A binder at this site on the mobilization protein from Terrabacteria group had to cover aliphatic side chains on a largely helical surface while accommodating the charged and amide groups around them.

Target sequence: MDQGRSQDNKGLENERRINHLVNLVERSTRTERHLEEHSDISSSENIEHAKQVQRERKDQIENLKNIIAYGDNNSKEKHMKNTEKRFLYAEGYLNNNAHRMDNETFKNAKEKQEHRKEQLDSYR

Starting antibody Fv: VH: QVQLVQSGAEVKKPGASVKVSCKASGYTYTVNIIHWVRQAPGQGLEWVGWIIPNVEIIVYAQKFRGRVTMTRDTSISTAYMELSRLRSDDTAVYYCARMLYIDGRFAFALDPWGRGTLVTVSS VL: QAVLTQPPSVSGAPGQRVTISCTGSSSNIGGGYAVHWYQQLPGTAPKLLIYENNKRPSGVPDRFSGSKSGTSASLAITGLQAEDEADYYCQSTGSGGTHTVFGGGTQLTVL

Binder residues are marked HC (heavy chain) or LC (light chain), and unmarked residues belong to the target. Numbering is sequential along each chain rather than by an antibody scheme. All structures and binding changes were computed with a model, and none was measured. Each variant was built on and compared with the best design so far, called the reference.

## HC I57L

HC I57L increased predicted affinity and was carried forward. In CDR-H2, the isoleucine had rested against L21 and K65, whereas the leucine contacted K65 and I68. Moving the branch one carbon outward preserved hydrophobicity and may have improved the fit against I68 and the aliphatic stem of K65.

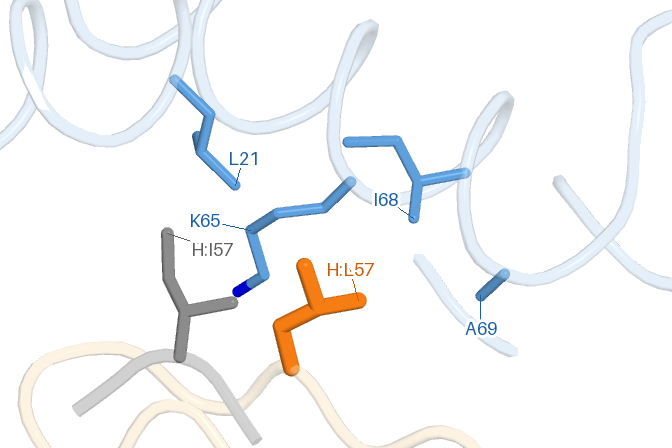
HC I57L near L21, K65, I68 and A69, with the old side chain gray, the new one orange and target residues blue. In every panel, a dashed line is a polar contact in that particular model; the text goes by what most predictions agree on, which may be fewer bonds.

## HC V55Y/LC G31W

HC V55Y/LC G31W was computed to be strongly unfavorable and was discarded. The CDR-H2 valine had contacted V25 and K65, and the CDR-L1 glycine had grazed L12. The model could not place the variant reliably, so its contacts were unknown. Added aromatic bulk may have crowded the interface, but neither edit could be blamed individually.

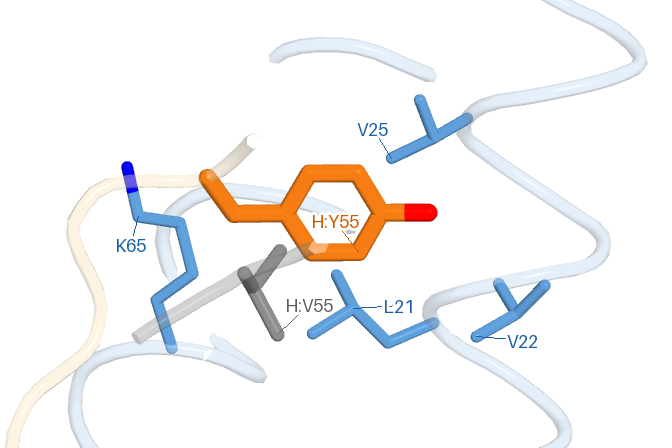
HC V55Y with L21, V22, V25 and K65.

## LC Y33F

LC Y33F left predicted affinity essentially unchanged, and the reference stood. The CDR-L1 tyrosine had lain against L12 and E15; in a shifted pose, phenylalanine met both and also G11. The hydroxyl thus appeared dispensable in this background.

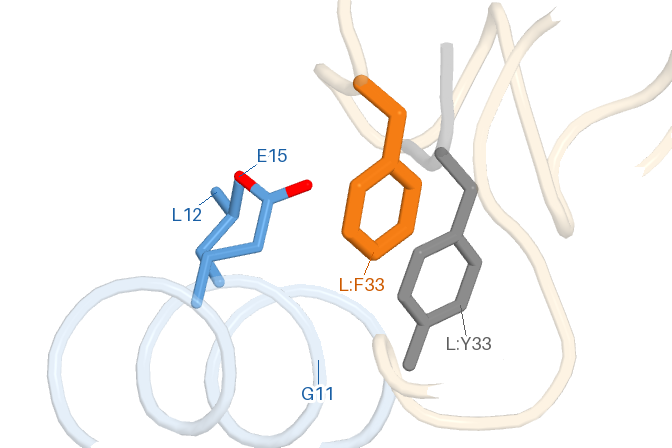
LC Y33F beside G11, L12 and E15.

## LC G96S

LC G96S was computed to be neutral and was not kept. Both residues hydrogen-bonded to N14 through the CDR-L3 backbone, an interaction that requires no side chain. The pose moved, and HC Y29 lost contact with V22 and E26 at no evident net cost.

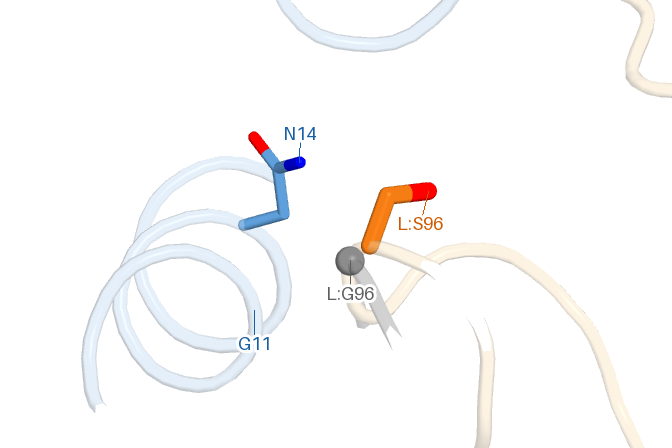
LC G96S near G11 and N14, with the old binder laid onto the new pose.

## LC T98V

With LC T98V, the design was about as likely to bind, by the model, so threonine stayed. The similarly shaped valine preserved this CDR-L3 contact with N14, suggesting that the hydroxyl mattered little. As the pose shifted, HC Y29 exchanged V22 and E26 for R33.

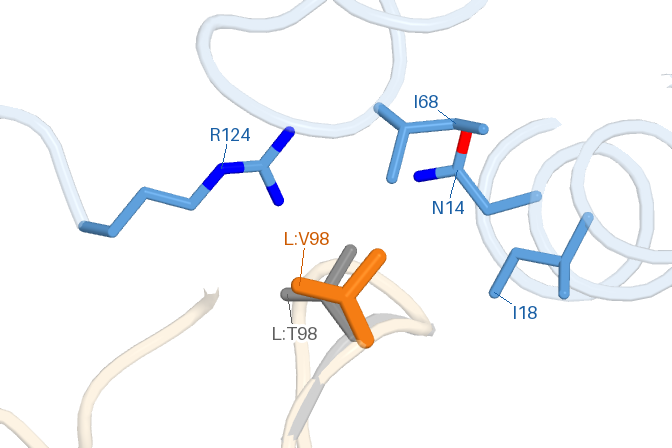
LC T98V with N14, I18, I68 and R124, the old binder superimposed on the new pose.

## HC F106L

HC F106L was computed to be favorable and entered the reference. The CDR-H3 phenylalanine had contacted V22 and made a backbone hydrogen bond to N19. Leucine retained both interactions and added packing against I18 and N19, perhaps because a smaller, branched side chain followed the helix surface more closely than a flat ring. Elsewhere, HC Y101 reached V22, while HC Y29 left V22 and E26.

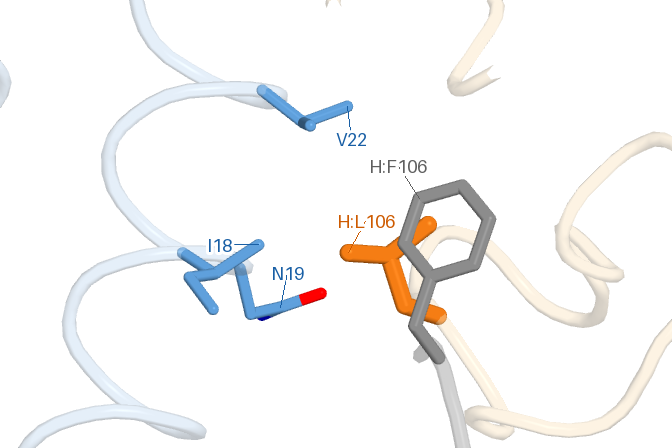
HC F106L against I18, N19 and V22.

## LC T93H

Predicted affinity held steady with LC T93H, which was not adopted. Threonine and histidine each touched E15 from CDR-L3 and hydrogen-bonded to it, so either polar side chain seemed an adequate partner for the carboxylate.

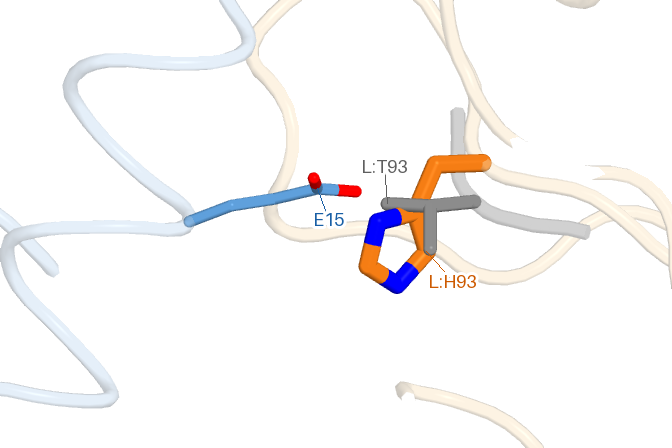
LC T93H beside E15.

## HC Y29F

HC Y29F made no appreciable difference to modelled binding, and tyrosine remained. In the reference, this CDR-H1 residue lay along T29, R30 and R33, with a hydrogen bond to R30. Phenylalanine settled against V22 and E26 instead, where the new packing may have offset the lost interactions.

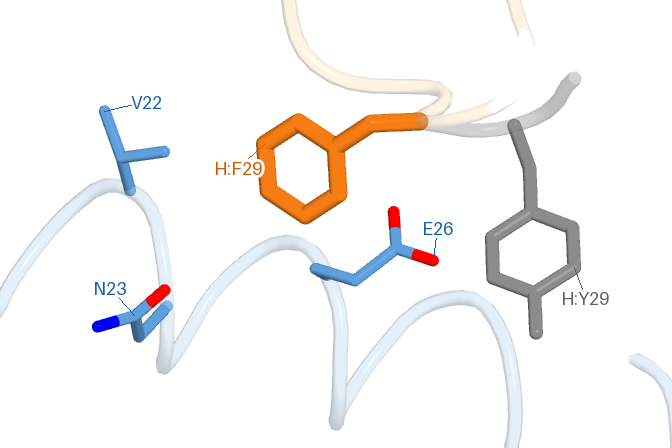
HC Y29F near V22, N23 and E26, with the old binder laid onto the new pose.

## LC Y33S

The model treated LC Y33S as neutral, leaving the reference unchanged. Tyrosine had covered G11, L12 and E15 and hydrogen-bonded to the G11 backbone, whereas serine only brushed L12 and E15. The contacts did not explain why this loss was tolerated.

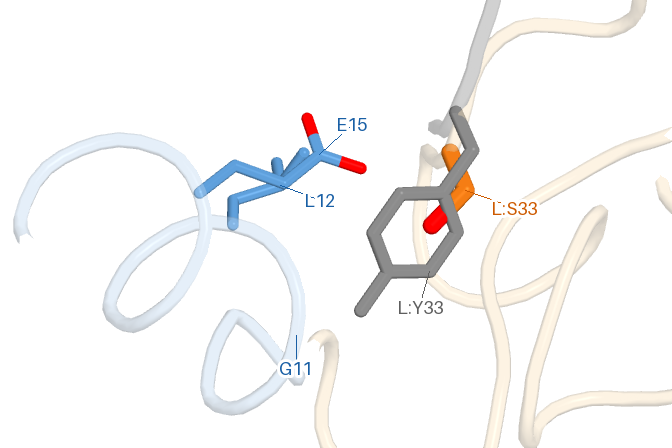
LC Y33S with G11, L12 and E15.

## HC T30Y

HC T30Y produced no clear change in predicted affinity and was set aside. The CDR-H1 threonine had scarcely reached E26. Tyrosine spanned E26, T29, R30 and R33 and hydrogen-bonded to R33, while HC V31 lost contact with E26. The cost of displacing water from these polar residues may have cancelled the added packing.

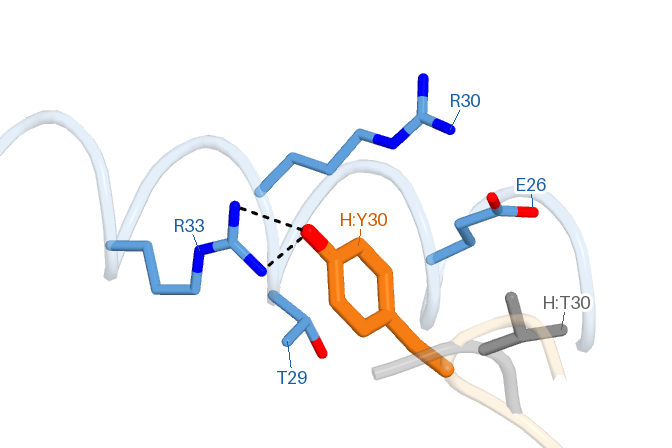
HC T30Y alongside E26, T29, R30 and R33.

## HC Y29F/HC N54E

Together, HC Y29F/HC N54E were computed to be neutral, and neither was retained. Phenylalanine again traded T29, R30 and R33 for V22 and E26. In CDR-H2, asparagine had rested on V25, which glutamate only skimmed, and HC Y101 lost its V22 contact. This region appeared to tolerate some rearrangement.

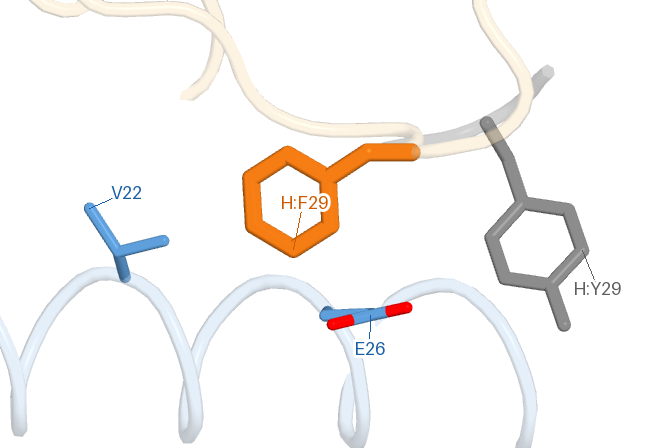
HC Y29F near V22 and E26, with the old binder superimposed on the new pose.

## LC G32I

LC G32I left the design about equally likely to bind, by the model, and glycine was kept. A marginal CDR-L1 contact with L12 gave way to an equally marginal one with N9, so the added hydrophobic group probably buried little surface.

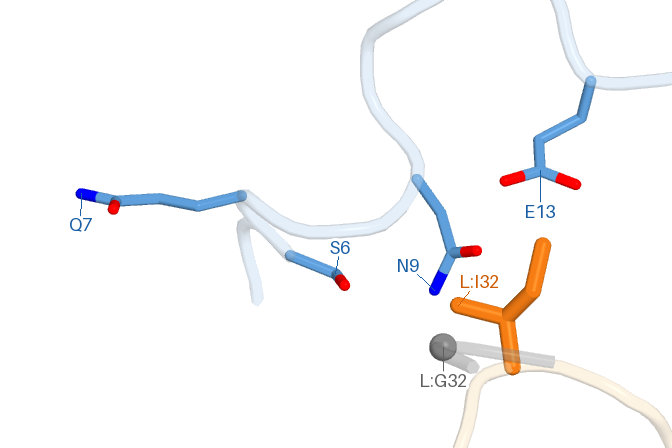
LC G32I with S6, Q7, N9 and E13.

## HC V31P/LC Y33H

Predicted affinity increased with HC V31P/LC Y33H, which became the reference. Proline kept the valine's contacts with V22, V25 and E26 and may have stiffened CDR-H1. Histidine still covered G11, L12 and E15, but replaced the tyrosine's hydrogen bond to the G11 backbone with bonds to D8 and E15, plausible partners for an imidazole.

The backbones of LC G31 and LC G96 also gained hydrogen bonds to D8, HC Y29 reached E26, and HC V55 lost contact with V25. Neither edit was tested alone, so the gain could be assigned only to the pair.

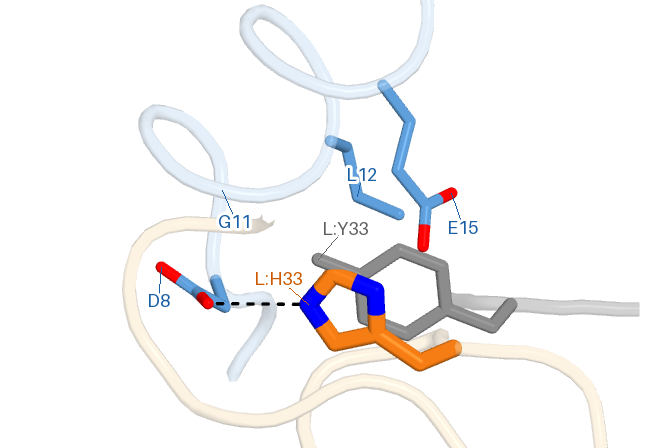
LC Y33H among D8, G11, L12 and E15.

## LC G96S on the updated reference

LC G96S again had no appreciable effect on predicted affinity and was not kept. The backbone hydrogen bond to N14 survived, but those to D8 from this position, LC G31 and LC H33 disappeared. This suggested that the D8 bonds were not the main source of the preceding gain.

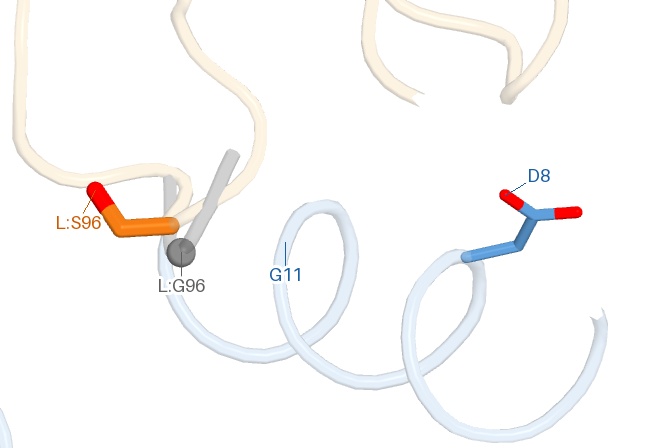
LC G96S near D8 and G11.

## Final design and site preferences

The best design combined HC V31P/HC I57L/HC F106L/LC Y33H. Its predicted affinity was far higher than that of the start, although the modelled interface was only moderately confident.

Final sequence: VH: QVQLVQSGAEVKKPGASVKVSCKASGYTYTPNIIHWVRQAPGQGLEWVGWIIPNVELIVYAQKFRGRVTMTRDTSISTAYMELSRLRSDDTAVYYCARMLYIDGRLAFALDPWGRGTLVTVSS VL: QAVLTQPPSVSGAPGQRVTISCTGSSSNIGGGHAVHWYQQLPGTAPKLLIYENNKRPSGVPDRFSGSKSGTSASLAITGLQAEDEADYYCQSTGSGGTHTVFGGGTQLTVL

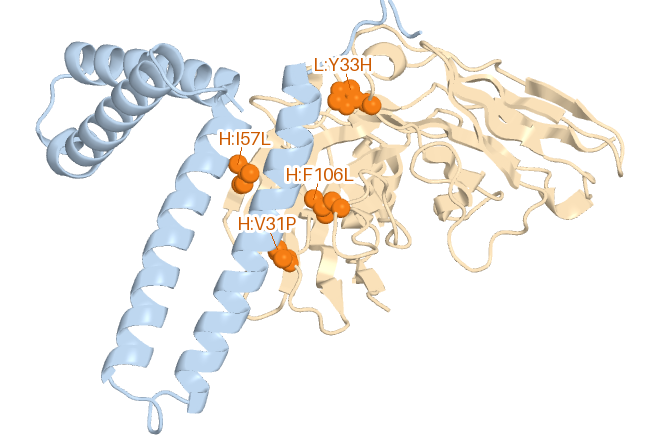
The final complex, with the target pale blue, the binder pale orange and side chains that differ from the start as orange spheres.

The predictions favored a hydrophobic heavy-chain surface over I18, V22, V25 and I68. Leucine was preferred to isoleucine at HC 57 and to phenylalanine at HC 106, pointing to shape over size. HC W50 and HC F108 also covered I18 but were never varied. Around E15, the modelled interface used polar partners: threonine or histidine at LC 93, and histidine at LC 33, favored jointly with proline at HC 31. Backbone groups at HC 106 and LC 96 engaged N19 and N14, respectively.

Larger side chains at HC 30 and LC 32 brought no computed benefit, and additional hydrogen bonds were an unreliable guide. The change the predictions most clearly disfavored was placing large aromatics at HC 55 and LC 31 together.